The chemical problem at this site was to cover a largely nonpolar surface of strands and helices, where exposed backbone groups and scattered polar side chains also needed partners, whether from water or from a binder. The target was a sulfate transporter/antisigma-factor antagonist STAS protein from Bacillota, possibly just one domain of it, and the binder was a 92-residue minibinder. All structures and binding effects here came from computation, not from the bench.

Target sequence: MVNRVVPTIKLYDYLIVPIQIELDDTTVEAMQEQILNEIDEKRIKGLIIDVSMVEIIDSYISYTLTETAAMAKMMGCNTVICGIQPTVALTLAQNGG

Starting binder: SIDEELERYVEKAKEFFEDRGFDVEITVTRNGNRVVAVVDAENDDGKEFRVTIILTEKDGEISAMLIIANVENKETAEDRLILLLLAIALLA

Structure prediction before any mutation:
């Protein structure tokens, strides 16, 4: 069973997650599980999610990203989302995240 | 407090951009338990970045969402490096 959905790069205490696939409800949930496990296993203190290649983020995906950031914070890990296109940024702002 | 956390992120973003020759404009909007700060940065070459800081306080806890955008959709290698360095600076 393979739990890896997205590529990740560890740089010092940062985990960089370049999203290279189109996200749907199933893949975004799997991504969340993968990221949180890696934060715990690798003692990550900063999470950087690069969504520059993602064209569409619906409200469920936006909620899951916000939830991932909140859960990472509880583990002592702050999150930055970067590489935003205008439509993606609008969705994230509207969903309180 | 939410105000202290907001100031911390805003100050980091402002310092990062001003040290690199960008002019910075900051807009803060408050709505109930949520505060949104938008940091707009532009340099002499017309390069523009935006950092959106979204803070929510619930049950005494503050959650943060930090969003970094290149305002134009054309990214150079220099732009990608700036985004990474800014992300690290905000997380430091």
């Amino acid at each position: 069973m393979v739990n890896r959905v997205v590529p990740t790069i560890k740089l010092y205490d940062y985990l960089i997650v370049p999203i290279q696939i189109e996200l749907d409800d199933t893949t975004v949930e799997a991504m969340q599980e993968q990221i949180l496990n890696e934060i715990d296993e690798k003692r990550i203190k900063g999470l950087i999610i690069d969504v520059s290649m993602v064209e569409i983020i619906d409200s469920y995906i936006s909620y899951t990203l916000t939830e991932t950031a909140a859960m990472a914070k509880m583990m002592g890990c702050n999150t930055v989302i970067c590489g935003i296109q205008p439509t993606v940024a609008l969705t994230l702002a509207q969903n309180g995240g | 407090s939410i105000d202290e956390e907001l100031e911390r992120y805003v100050e980091k973003a402002k310092e990062f951009f001003e040290d690199r020759g960008f002019d910075v404009e900051i807009t803060v909007t408050r709505n109930g338990n949520r505060v949104v700060a938008v940091v707009d940065a532009e340099n002499d070459d017309g390069k523009e970045f935006r950092v959106t800081i979204i803070l929510t306080e619930k049950d005494g806890e503050i959650s943060a969402m930090l969003i970094i955008a290149n305002v134009e959709n054309k990214e150079t290698a220099e732009d990608r490096l700036i985004l990474l360095l800014l992300a690290i600076a905000l997380l430091a």

In the starting model, the binder's fourth strand paired with a target strand through backbone hydrogen bonds to I81 and G83. The binder's second helix lay against the target's sheet, and its second and third strands reached the target's A93 and G96. Each trial made two mutations in the binder and was compared with the working design, the best one up to that point.

## Trial 1: positions 73 and 90

N to D at position 73 and L to Y at position 90 made predicted affinity far lower, and no reliable complex emerged. The binder's N73, in a loop, had only grazed the target's Q85, while position 90, in the second helix, had no consistent target contact. Those contacts did not explain so large a loss.

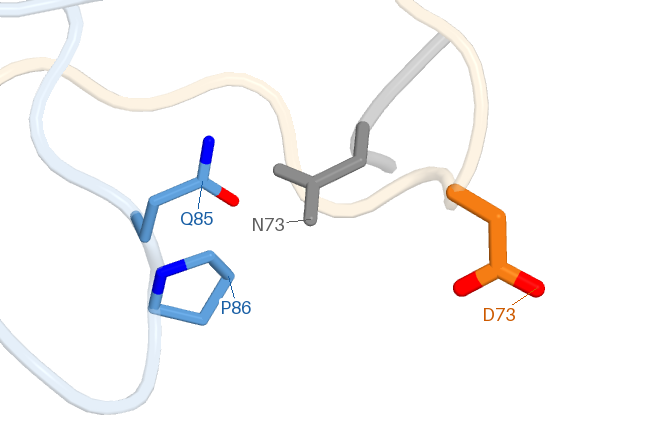
N to D at position 73 near the target's Q85 and P86, with the old side chain gray, the new one orange and target residues blue. The close-ups each come from a single predicted structure, whose polar contacts are dashed; some don't hold up in repeat predictions, and the text doesn't count them.

## Trial 2: positions 69 and 91

With A to V at position 69 and L to Y at position 91, predicted binding was greatly reduced and the binder could not be placed confidently. Its A69 had just brushed the target's I84, but its L91 had nestled among the target's Y14, G46, I48, N78 and V80. A bulky phenol may not have fitted that pocket.

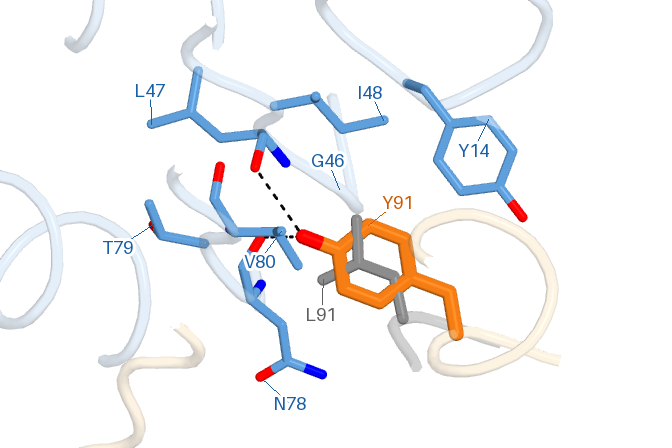
L to Y at position 91 among the target's Y14, G46, I48, N78 and V80.

## Trial 3: positions 34 and 87

R to Q at position 34 plus A to E at position 87 had a strongly negative predicted effect, leaving no trustworthy pose. The binder's R34 had rested on the target's G96, and its A87 on the target's I48 and V80. Burying a carboxylate against those hydrocarbons would be costly, although the change at 34 could have contributed.

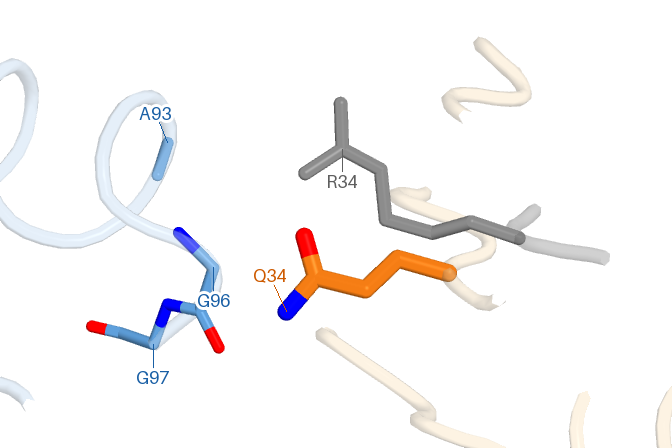
R to Q at position 34 beside the target's A93, G96 and G97.

## Trial 4: positions 66 and 90

Predicted affinity fell with L to M at position 66 and L to Y at position 90. The binder's L66 had touched the target's V80 and made a backbone hydrogen bond to I81. Methionine instead lay against the target's T66, A69 and I81, while the binder's M65 lost its packing, suggesting a disturbed strand pairing. The new tyrosine only skimmed the target's V80.

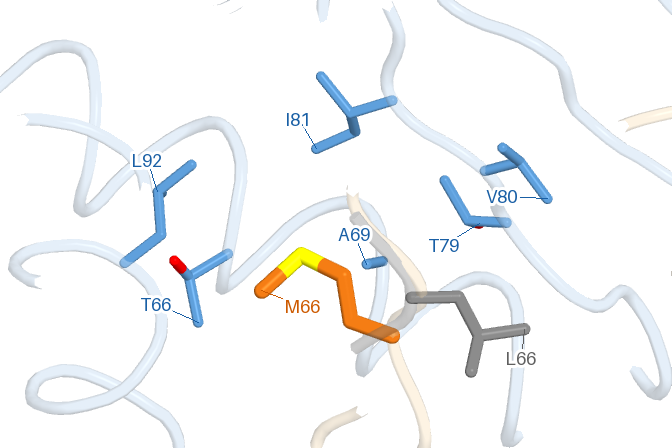
L to M at position 66 with the target's T66, A69, V80 and I81.

## Trial 5: positions 83 and 87

L to F at position 83 and A to F at position 87 were far inferior by the predicted score, with no dependable pose. Both sat in the second helix, where leucine had lightly touched the target's G83 and alanine had met its I48 and V80. Two added rings plausibly held the helix away from the sheet.

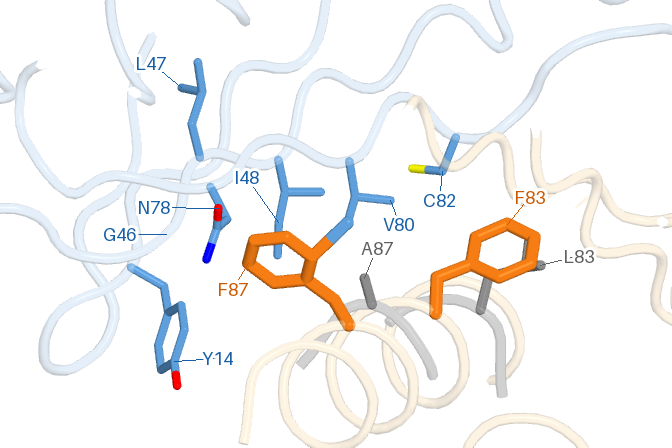
A to F at position 87 and L to F at position 83 near the target's I48, V80 and C82.

## Trial 6: positions 70 and 73

After N to I at position 70 and N to F at position 73, predicted binding was essentially unchanged, and the working design stayed. The asparagines had been marginally in touch with the target's I84 and Q85. Isoleucine just reached the target's P86 and phenylalanine found no lasting partner, so the extra nonpolar surface apparently went unused.

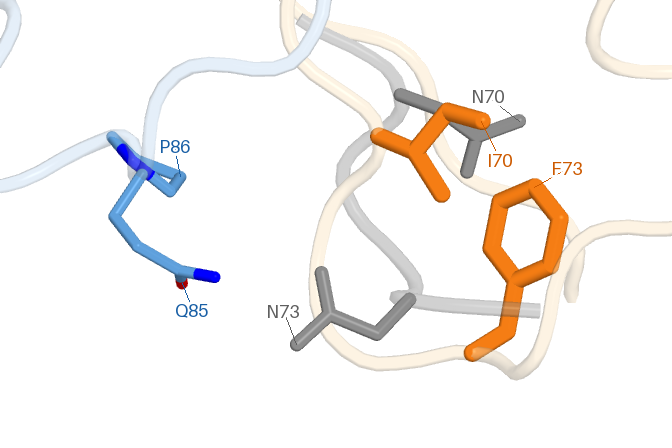
N to I at position 70 and N to F at position 73 by the target's Q85 and P86.

## Trial 7: positions 67 and 91

I to P at position 67 with L to N at position 91 sent predicted affinity sharply down, and the pose became uncertain. The binder's I67 had packed against the target's I84 and L92. Proline lacks a backbone NH and tends to distort strands, while asparagine put a polar amide where leucine had filled a mostly greasy pocket. Either could have been enough.

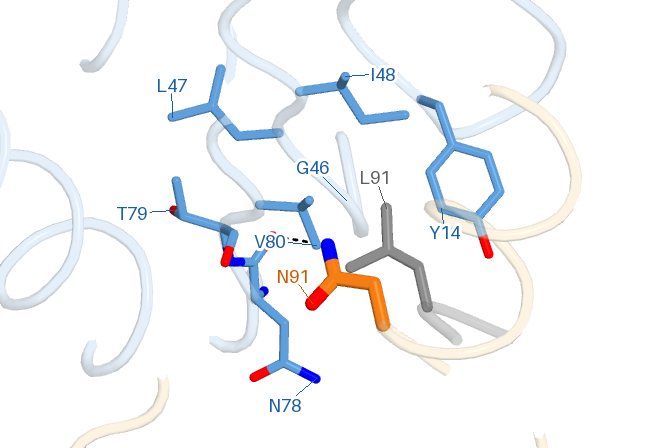
L to N at position 91 amid the target's Y14, I48, N78 and V80.

## Trial 8: positions 50 and 66

R to M at position 50 and L to M at position 66 improved predicted binding, and both entered the working design. On the third strand, arginine had made no steady contact, whereas methionine settled against the target's nonpolar P86 and L90. The binder's M66 kept the contacts with the target's V80 and I81 and added a backbone hydrogen bond to T79. The same mutation at 66 had fared differently in trial 4, so its companion evidently mattered.

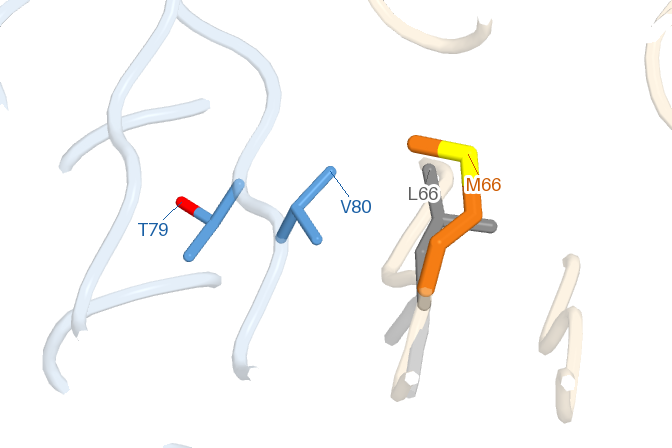
L to M at position 66 alongside the target's T79 and V80.

## Trial 9: positions 34 and 68

Predicted affinity was much lower for R to H at position 34 with I to M at position 68. The binder's R34, by now hydrogen bonded to the backbone of the target's A93 and G96, gave way to a histidine that scarcely reached them. Position 68 traded the target's V80 and C82 for I84 and A89, and lost its backbone bonds to I81 and G83. The binder shifted, and contacts gained elsewhere apparently could not replace that pairing.

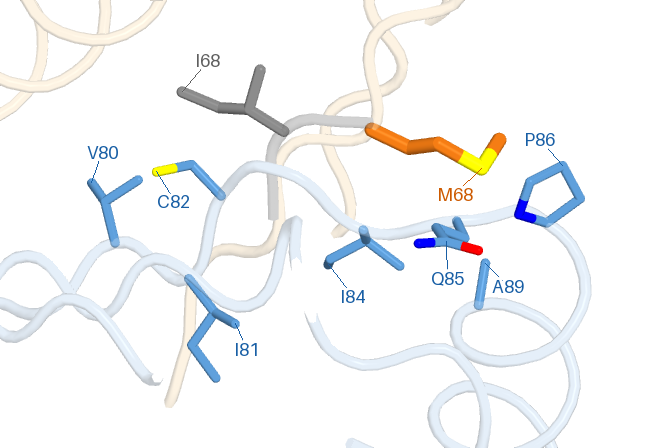
I to M at position 68 with the target's V80, C82, I84 and A89.

## Trial 10: positions 69 and 87

The predicted effect of A to F at position 69 and A to G at position 87 was negative. Phenylalanine kept alanine's contacts with the target's I84 and P86 and added G83 and A89, but the binder's R34, V36 and M50 each lost a packing contact. Glycine, which also tends to weaken helices, hardly reached the target's I48 and V80. A wider footprint at one position was not enough.

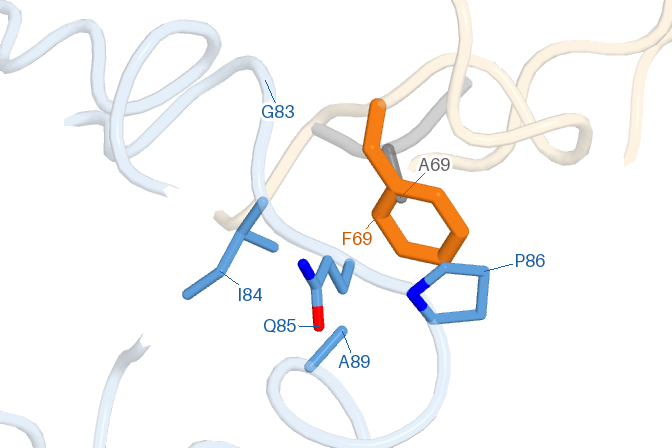
A to F at position 69 beside the target's G83, I84, P86 and A89.

## Trial 11: positions 80 and 88

R to P at position 80 and I to Q at position 88 reduced predicted binding. The binder's R80 had formed a salt bridge with the target's D50 and a hydrogen bond to S52. Proline made neither and may have strained the helix. Glutamine still lay on the target's Y14, though it offered that ring less nonpolar surface than isoleucine.

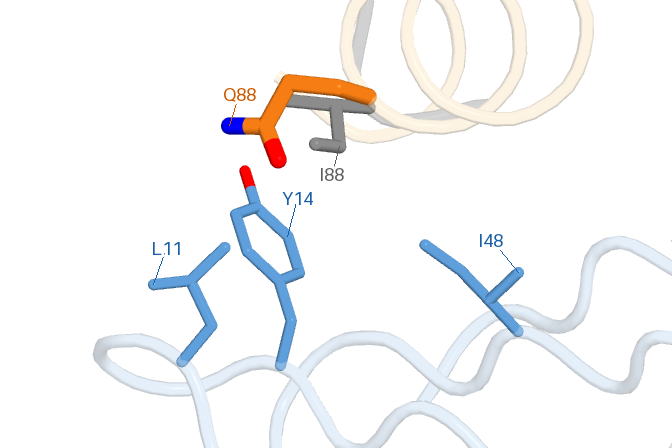
I to Q at position 88 near the target's L11, Y14 and I48.

## Trial 12: positions 67 and 84

With I to R at position 67 and L to F at position 84, predicted affinity fell steeply. Isoleucine had packed against the target's I84, A89 and L92, a poor setting for a charge, and arginine merely brushed I81 and A89. Phenylalanine added the target's L11 to the existing I16 contact, but the binder's M50, S63 and A69 each lost a partner.

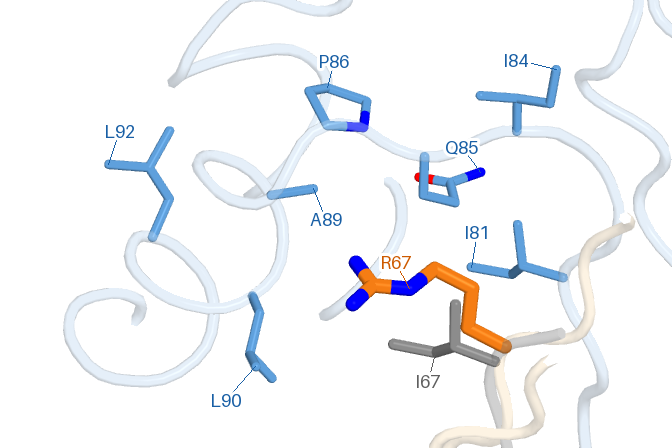
I to R at position 67 among the target's I81, I84, A89 and L92.

## Trial 13: positions 64 and 87

A to K at position 64 and A to I at position 87 gave lower predicted affinity. Lysine left alanine's faint contacts with the target's N78 and T79 for A70 and the G96 backbone, while isoleucine added the target's C82 to I48 and V80. The whole binder moved, and its M50 came off the target's P86, so the larger side chains seemed to be accommodated at a cost elsewhere.

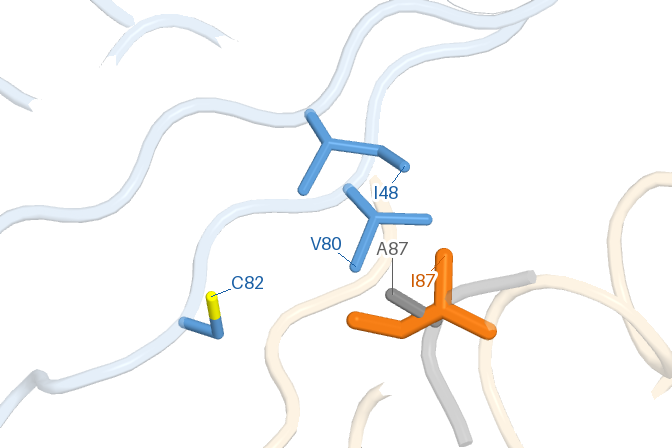
A to I at position 87 by the target's I48, V80 and C82.

## Trial 14: positions 52 and 84

Predicted affinity rose with T to P at position 52 and L to Y at position 84, and both were carried forward. Proline packed against the target's A89, which threonine had only grazed. Tyrosine kept leucine's contact with the target's I16, extended to I48 and hydrogen bonded to D50. A ring with a polar tip plausibly suited this border between grease and charge, although the mutations were not tested separately and some packing was lost elsewhere.

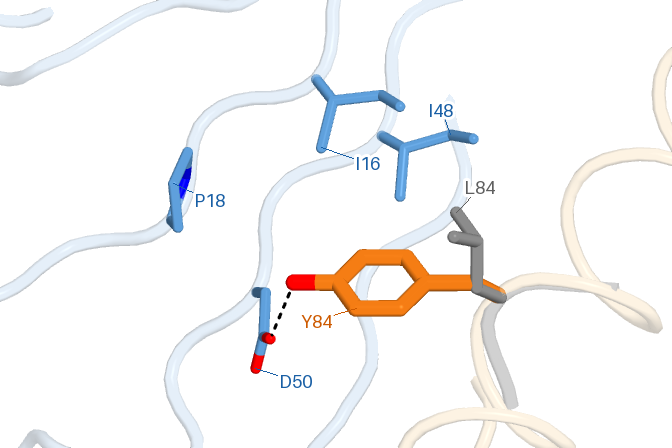
L to Y at position 84 with the target's I16, P18, I48 and D50.

## Trial 15: positions 66 and 88

M to I at position 66 with I to E at position 88 proved far inferior by the predicted score. Both positions kept their partners, and only the contact between the binder's P52 and the target's A89 disappeared. The contacts therefore explained little, though a carboxylate against the target's Y14 may have paid a price for shedding water.

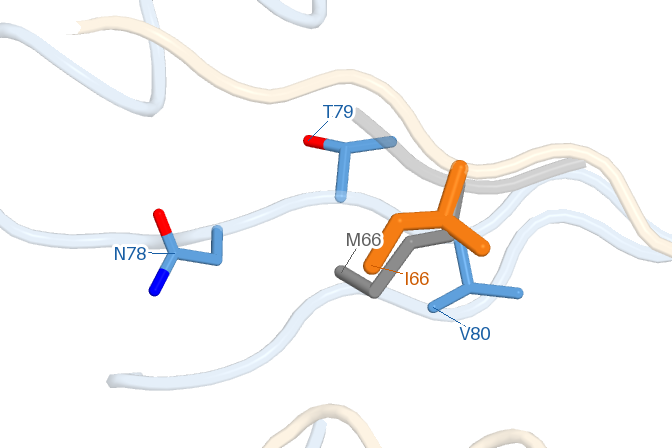
M to I at position 66 next to the target's N78, T79 and V80.

## Trial 16: positions 69 and 92

For A to S at position 69 and A to V at position 92, predicted binding was heavily reduced. Serine stayed on the target's P86 but exchanged packing on I84 for a hydrogen bond to its backbone. Valine, like alanine, barely reached the target's Y14. The binder's R34 lost its bond to the target's G96, yet these modest changes did not clearly account for the drop.

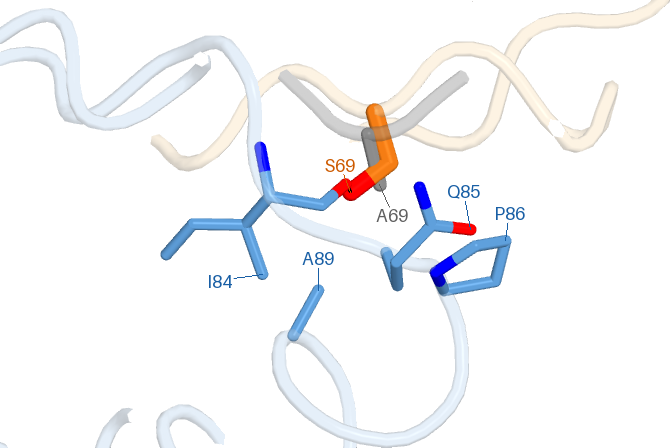
A to S at position 69 beside the target's I84 and P86.

## Trial 17: positions 54 and 87

I to V at position 54 and A to I at position 87 lowered predicted affinity greatly, with no convincing pose. The binder's I54 had leaned on the target's A93. Shortening it may have weakened that support while isoleucine at 87 crowded the target's I48 and V80, a change that had accompanied a shifted pose in trial 13.

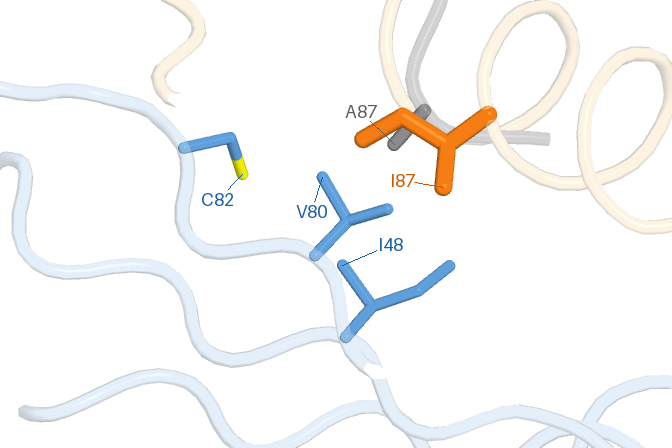
A to I at position 87 facing the target's I48, V80 and C82.

## Trial 18: positions 64 and 91

The predicted effect was severely negative for A to R at position 64 with L to K at position 91, and no reliable complex formed. The binder's A64 had only skirted the target's N78 and T79. Lysine brought a charge to the pocket by the target's Y14, I48 and V80. Together with the tyrosine and asparagine variants, this suggested that the pocket favored leucine's size and nonpolar character.

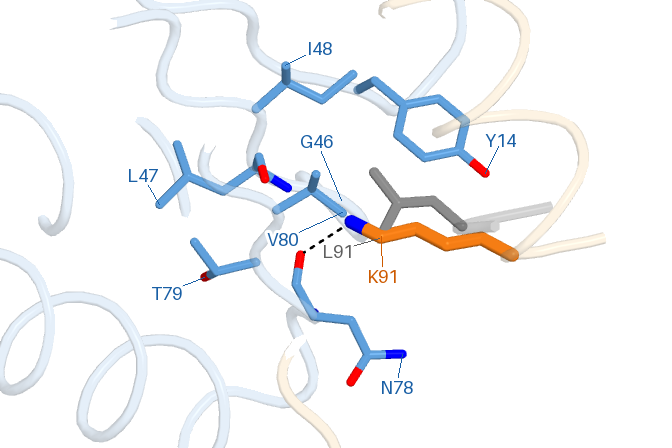
L to K at position 91 among the target's Y14, G46, I48, N78 and V80.

## Trial 19: positions 34 and 83

R to K at position 34 and L to Q at position 83 gave higher predicted affinity, and both were kept. Lysine retained backbone hydrogen bonds to the target's A93 and Q94, while giving up arginine's bond to G96 and packing on Q94. Glutamine replaced leucine's packing on the target's C82 with a hydrogen bond to the G83 backbone. Both side chains could thus satisfy exposed backbone groups, though their shares of the gain were unknown.

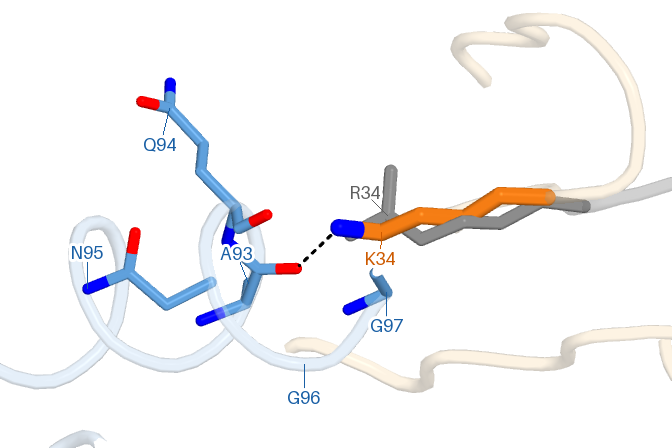
R to K at position 34 near the target's A93, Q94 and G96.

## What this target wants

The best design combined the mutations from trials 8, 14 and 19. It had a confidently modelled interface and was predicted to bind far better than the start.

Final binder: SIDEELERYVEKAKEFFEDRGFDVEITVTRNGNKVVAVVDAENDDGKEFMVPIILTEKDGEISAMMIIANVENKETAEDRLIQYLLAIALLA

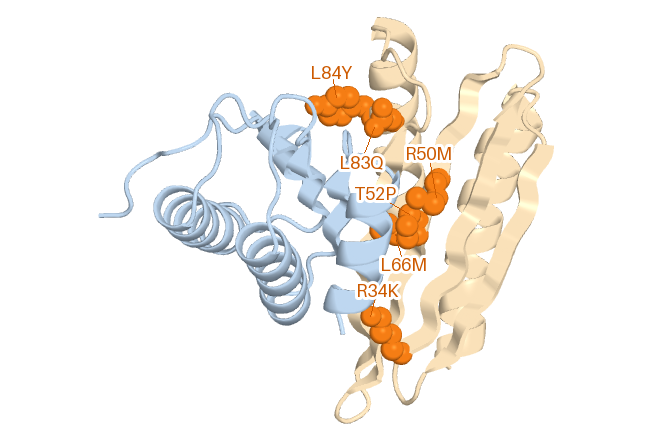
The final complex, with the target pale blue, the binder pale orange and side chains that differed from the start as orange spheres.

The predictions favored an intact strand pairing, with the binder's M66 and I68 bonded to the backbone of the target's T79, I81 and G83. Around it they favored nonpolar side chains on the binder: I67 against the target's A89 and L92, M50 against P86 and L90, I54 against A93, and a small A69 against I84 and P86. On the binder's helix, they favored alanine at 87 over the target's I48 and V80, isoleucine at 88 on Y14, and leucine in the pocket at 91.

Polar groups were favored where they had specific partners: the binder's R80 and Y84 at the target's D50, and its K34 and Q83 at exposed target backbone. Since mutations always came in pairs, these preferences remained inferences. The predictions argued against charge at binder positions 67, 87, 88 and 91, extra bulk at 87 or 91, proline in the pairing strand or at 80, and local contacts gained by pushing the rest of the binder out of place.